Shaping a nanobody against a Roseateles DUF3240 protein

The target is a DUF3240 domain-containing protein from Roseateles, possibly just one domain of it: MRRMTHPAPPRPSPSRSPLMVKLCLSLICSPSSEEQVLDELLQIQGDNLFTSSMAFSHGLAPTRMAASEQVLGRSASAVVQVIVEESAMPPLITHLAHAFKGTGIRYWVTVVVMDGEM

The binding site combines a proline-rich stretch near the N-terminus with largely hydrophobic surfaces on helices, strands and loops.

The starting nanobody is: QVKLEESGGGSVQAGGSLRLSCAASGHTSGIIAMGWFRQVPGKEREGVARITTSVGFPWYADSVRDRFTISQDNAKNTVYLQMNSLKLEDTAIYYCTLLRILSVEPLELEYVWGQGTQVTVSS

Co-folded model of the target and the binder:
Amino acid sequence: MRRMTHPAPPRPSPSRSPLMVKLCLSLICSPSSEEQVLDELLQIQGDNLFTSSMAFSHGLAPTRMAASEQVLGRSASAVVQVIVEESAMPPLITHLAHAFKGTGIRYWVTVVVMDGEM
Amino acid sequence: QVKLEESGGGSVQAGGSLRLSCAASGHTSGIIAMGWFRQVPGKEREGVARITTSVGFPWYADSVRDRFTISQDNAKNTVYLQMNSLKLEDTAIYYCTLLRILSVEPLELEYVWGQGTQVTVSS
Repeated sequence: MRRMTHPAPPRPSPSRSPLMVKLCLSLICSPSSEEQVLDELLQIQGDNLFTSSMAFSHGLAPTRMAASEQVLGRSASAVVQVIVEESAMPPLITHLAHAFKGTGIRYWVTVVVMDGEM
Repeated sequence: QVKLEESGGGSVQAGGSLRLSCAASGHTSGIIAMGWFRQVPGKEREGVARITTSVGFPWYADSVRDRFTISQDNAKNTVYLQMNSLKLEDTAIYYCTLLRILSVEPLELEYVWGQGTQVTVSS
């Protein structure tokens, strides 16, 4: 039922990002999980750019590390990052949390102060 | 549980200035951004300006860039929009808006916006 028959001032419905805010999702996972994470992101890809890179993680428990990694106290990791409009972030996290339940993938979300294309 | 108190609108001749302010009160933790969108009745809303509150970095729509300035007072959860060189096309209802984290697990974000403030620019 339309509110126009009740003369309270209409409030516009929020559409997607009325303040043009973007967030960055960062994931850190094992190299063996990286392909699966990238495949999931490709399935939900619109026009979003995402990147992956190699890193070394420190502070892992020895039982989660290969023998050579135990000597150095570090392990190889993959870092995957994607920037999306803020409205898309909650369903993205929910999807990934479901798809990768129990894998130990860590993630964090940061606010993108500004972005653009040169 | 977040309330926005808006002030500052009104009528002005083209070329004039107005200053809007908006203060957030109540449960103000988790605010990521504050700013304004505007709407002419019957048309699509347009984002005007916002500030990312952790750093104070502004964003402006192209239509208002170099004429409007957004600023914040972090101690009071208050933002200001200085609107200079106003044009007839700036006439609209201006809604103060904030974006905050409502929940972390699951992640939920919330927009809160006020009743709106009429800005009218006449020739």

Residues are numbered sequentially along each chain, not by an antibody scheme. Every structure and effect on binding here is predicted, not measured. Each step mutates the working design, the best so far, and is compared with it.

Q: What do T97I and L107F, both in CDR3, do to the starting design?

A: The pair is computed to be neutral and is not kept. Ile97 meets target Leu19 as threonine did, and Phe107 covers the same target helix residues as leucine: Met89, Pro90 and Ile93. That patch seems to accept a larger hydrophobe.

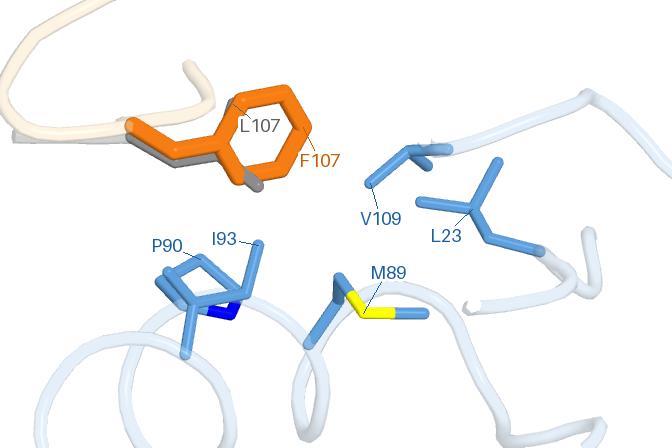
L107F, with the old side chain gray, the new one orange, and target residues including Met89, Pro90 and Ile93 blue. In every panel, a dashed line is a polar contact in that particular model; the text follows the consensus of the predictions, so the two can differ.

Q: How do the CDR3 mutations L109V and Y111F fare?

A: They are computed to be strongly unfavorable, leaving no reliable binding pose. In the working design, Leu109 rests against target Glu86, while Tyr111 hydrogen-bonds to that glutamate and touches target Pro18 and Leu19. Valine has less reach and phenylalanine lacks the hydroxyl, so either loss could matter.

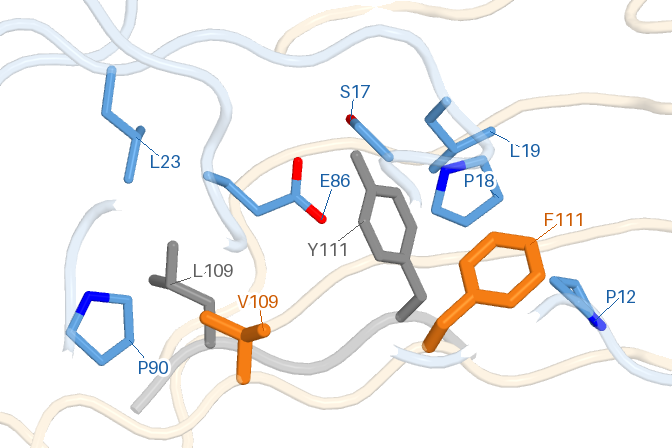
Y111F and L109V beside target Pro18, Leu19 and Glu86.

Q: What if Y111F comes with L99Q in CDR3 and V55I in CDR2?

A: The computed effect is very unfavorable, and the nanobody cannot be placed with confidence. Val55 normally contacts target Val113, and Leu99 lies against target Val21 and Glu86. Beyond the missing hydroxyl, a polar glutamine may suit that valine poorly.

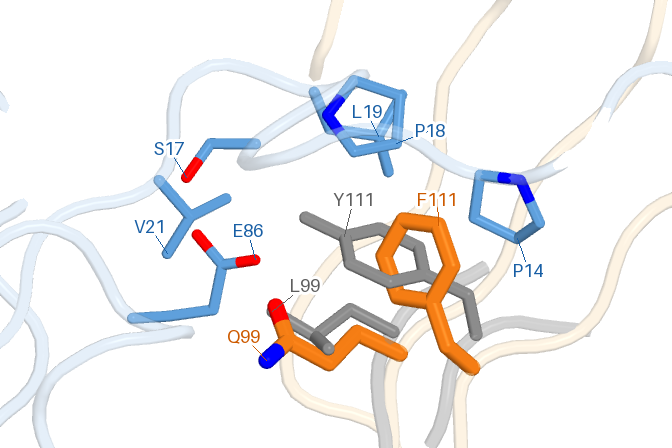
Y111F and L99Q, overlaid on the earlier pose, near target Leu19, Val21 and Glu86.

Q: And Y111F with L99F and the CDR2 mutation F57G?

A: This set is computed to be highly unfavorable, with no dependable pose. Glycine removes the ring that covered target Val113 and Met114, Phe99 may crowd target Val21, and Phe111 cannot hydrogen-bond to target Glu86. Their effects cannot be separated.

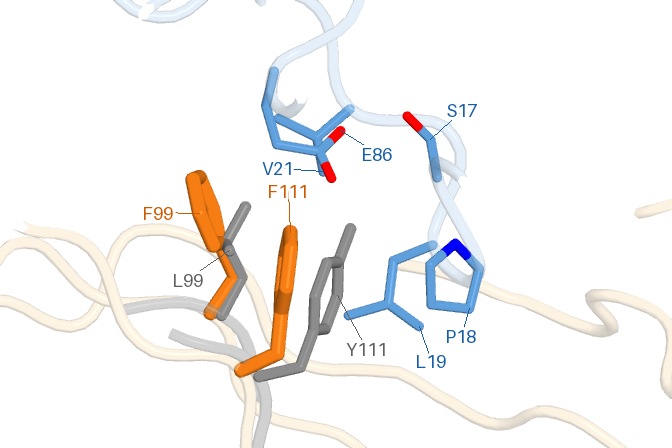
Y111F and L99F, superposed on the earlier pose, with target Pro18, Val21 and Glu86.

Q: What follows from L99N and L107I in CDR3?

A: The result is computed to be sharply unfavorable, and the docking becomes uncertain even with Tyr111 intact. Short, polar asparagine probably cannot replace leucine against target Val21, though isoleucine's different branching might also disturb packing around target Pro90.

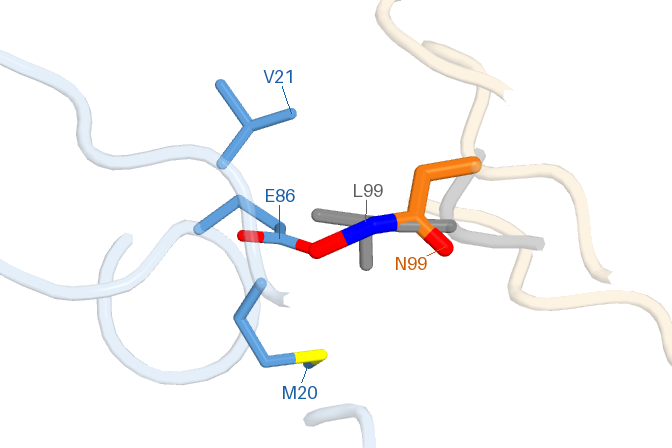
L99N beside target Met20, Val21 and Glu86.

Q: How does T52Y in CDR2 combine with Y111M?

A: Together they are computed to be very unfavorable, yielding no trustworthy complex. Thr52 only grazes target Val111 and Val113, and tyrosine may be too bulky there. Methionine, meanwhile, cannot reproduce the hydroxyl's bond to target Glu86.

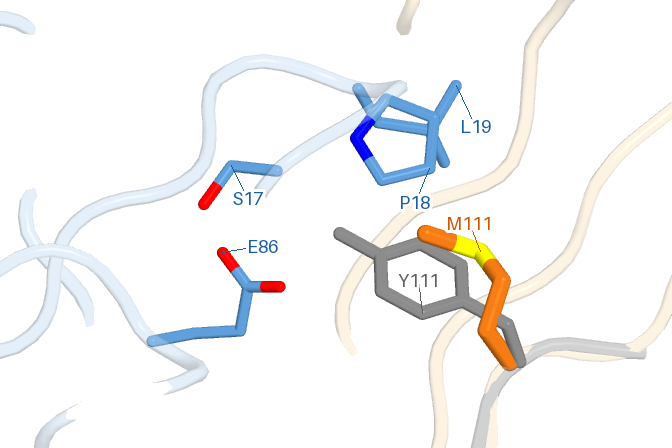
Y111M, overlaid on the earlier pose, near target Pro18, Leu19 and Glu86.

Q: What about R50K and F57Y, both in CDR2?

A: This pair is computed to be favorable and enters the working design. Lys50, like arginine, hydrogen-bonds to the backbone of target Leu19 and Met20, and Tyr57 keeps a ring on target Val113 and Met114. Elsewhere, the binder's Tyr111 gains a hydrogen bond to the target's Leu19 backbone. The interface may settle more closely, but neither mutation can be credited alone.

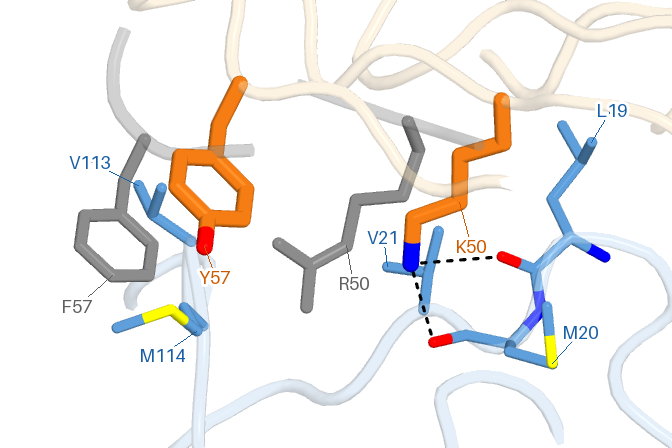
R50K and F57Y with target Leu19, Met20, Val113 and Met114.

Q: What happens with L99F and Y111H in CDR3?

A: They are computed to be strongly unfavorable, and no clear pose emerges. Histidine may be too short for the hydrogen bonds Tyr111 now makes to target Ser17, Leu19 and Glu86. Phe99 could equally be a poor fit beside target Val21.

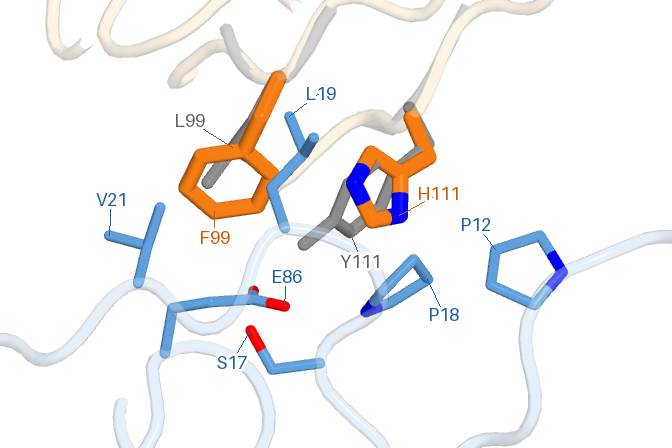
Y111H and L99F, superposed on the earlier pose, near target Ser17, Leu19, Val21 and Glu86.

Q: How does the design respond to I32Y and M34L in CDR1, plus W59L in CDR2?

A: The trio is computed to be highly unfavorable, with the nanobody's placement unresolved. Beforehand, Ile32 sits against target Val111, Met34 brushes target Leu19, and Trp59 covers target Met20. Enlarging the first or shrinking the last plausibly spoils the fit.

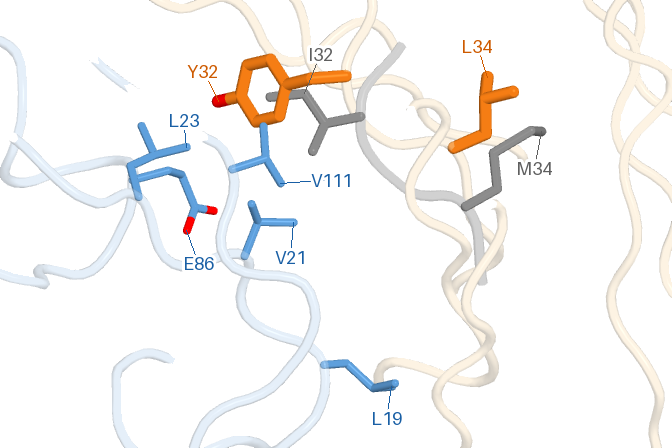
I32Y and M34L near target Leu19, Val21 and Val111.

Q: Where do the CDR3 mutations V104P and Y111R lead?

A: The computed effect is neutral, so the working design stays. Position 104 has no persistent target contact either way. Arg111 replaces tyrosine's packing and hydrogen bonds with a salt bridge to target Glu86, which may compensate. The pose shifts: binder Phe37 moves from target Pro18 to Leu19, while Lys50 trades its backbone bond to target Leu19 for one to Pro18, and Trp59 leaves target Met20 for Pro18.

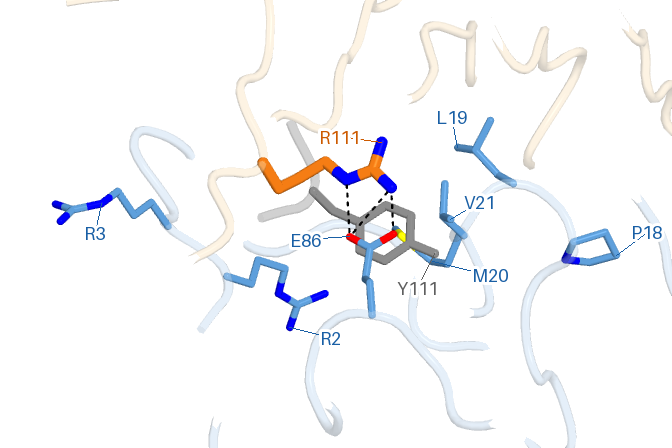
Y111R with target Pro18, Leu19, Met20 and Glu86.

Q: What comes of Y57L in CDR2 and L109Q in CDR3?

A: This pairing is computed to be sharply unfavorable and gives no reliable pose. Leucine may cover target Val113 and Met114 less well than a flat ring. Glutamine could in principle hydrogen-bond to target Glu86, but Leu109's nonpolar packing there may matter more.

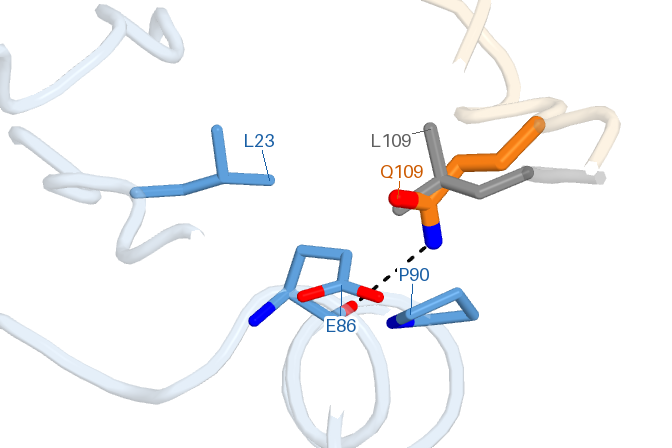
L109Q beside target Leu23, Glu86 and Pro90.

Q: What if S54I and V55Q in CDR2 accompany L99F?

A: The outcome is computed to be very unfavorable, with the binding geometry uncertain. Ser54 skims target Val113 and Val55 presses against it, so added bulk or polarity could interfere. Every variant carrying Phe99 has also fared badly, which suggests crowding near target Val21 without proving it.

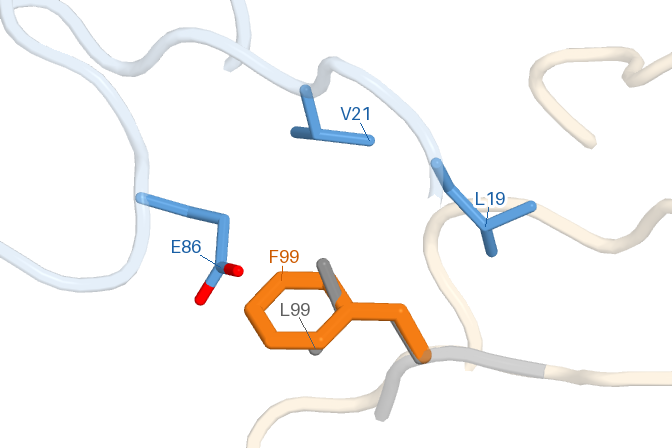
L99F, overlaid on the earlier pose, with target Leu19, Val21 and Glu86.

Q: How do S29R in CDR1, T52I in CDR2 and Y111R in CDR3 fare together?

A: They are computed to be favorable, and all join the working design. Arg111 exchanges tyrosine's contacts for a salt bridge to target Glu86 and packing against target Met20. Ile52 lightly touches target Val21, Val111 and Val113, where threonine grazed only Val113. Position 29 still has no lasting contact.

As the pose shifts, binder Arg45 gains packing and a backbone hydrogen bond with target Arg16, and Lys50 switches a backbone bond from target Leu19 to Pro18. Binder Phe37 and Trp59 lose contact with target Pro18 and Met20, respectively. Since Y111R was neutral alongside V104P, its partners may contribute, perhaps through isoleucine's hydrophobic match to the valines.

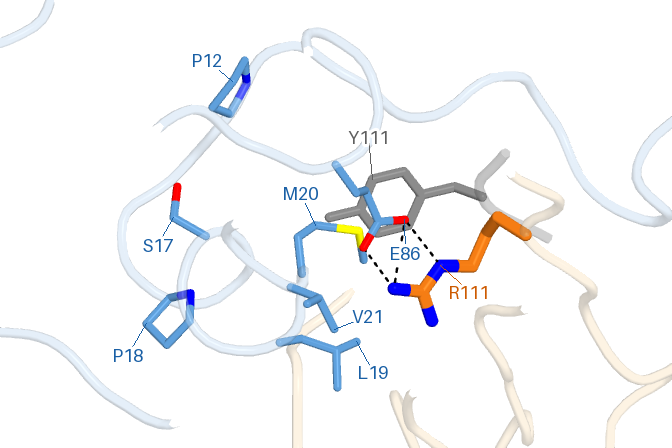
Y111R near target Ser17, Pro18, Met20 and Glu86.

Q: What do R100Q and I101V in CDR3 change?

A: They are computed to be neutral and are left behind. Neither position holds a steady contact before or after. A shift in pose brings Ile52 against target Val111 and Val113 but separates Arg45 from target Arg16, possibly an even trade.

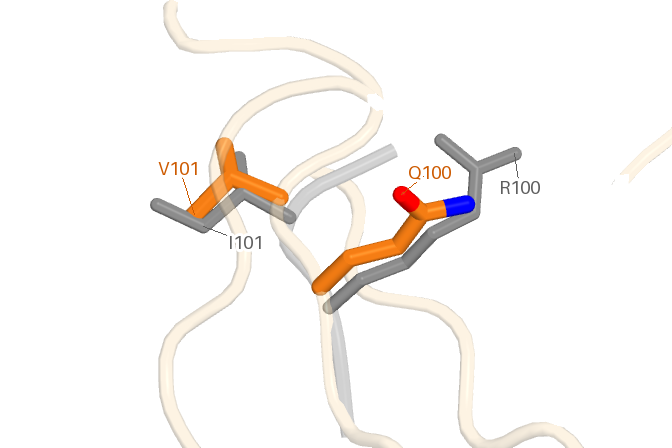
R100Q and I101V, with no target residue close enough to draw.

Q: What about G30N in CDR1 with I101V and V104P in CDR3?

A: The computed result is neutral, and the working design stands. None of these residues, old or new, consistently engages the target, which may explain the tolerance. Elsewhere, Ile52 gains packing with target Val111, and Arg45 loses its packing with target Arg16.

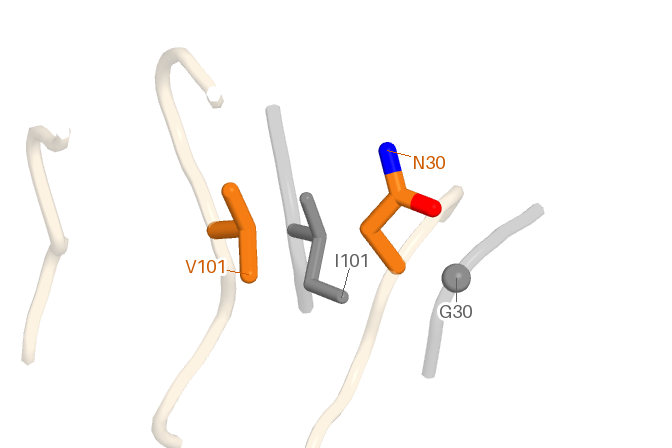
G30N and I101V, with no target residue near enough to show.

The best design carries S29R, R50K, T52I, F57Y and Y111R. It is computed to be far more favorable than the start, with moderate confidence in its predicted interface.

Its sequence is: QVKLEESGGGSVQAGGSLRLSCAASGHTRGIIAMGWFRQVPGKEREGVAKIITSVGYPWYADSVRDRFTISQDNAKNTVYLQMNSLKLEDTAIYYCTLLRILSVEPLELERVWGQGTQVTVSS

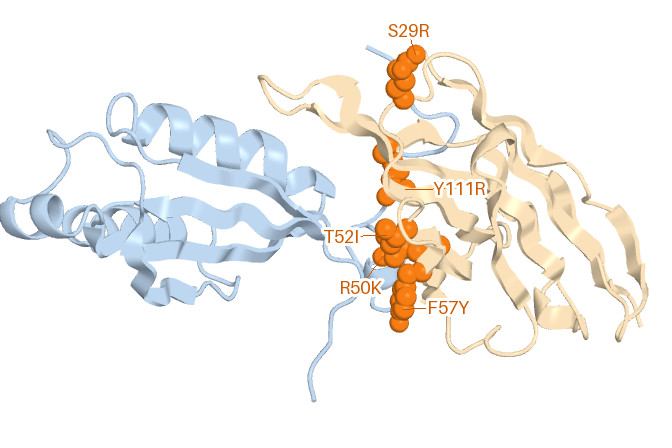
The whole final complex, with the target pale blue, the binder pale orange and side chains that differ from the start as orange spheres.

The predictions favor hydrophobic packing around a few polar anchors. Binder position 111 suits a long side chain that bonds to target Glu86, either tyrosine or, as in the best design, arginine. Position 50 suits a donor to the target backbone around Met20, with lysine favored in company with Tyr57. For packing, the predictions favor Leu99 against target Val21, Leu109 against target Glu86 and Pro90, and leucine or phenylalanine at 107 on the target helix. Binder Ile32, Val55 and an aromatic ring at 57 cover target Val111, Val113 and Met114, while binder Phe37 and Trp59 meet the target's Pro18–Leu19 stretch.

They argue against polar or aromatic replacements for Leu99, breaking the polar link to target Glu86, and trimming the packing side chains, though each warning is inferred from mutations made in combination. Changes confined to positions without target contacts bring no predicted gain.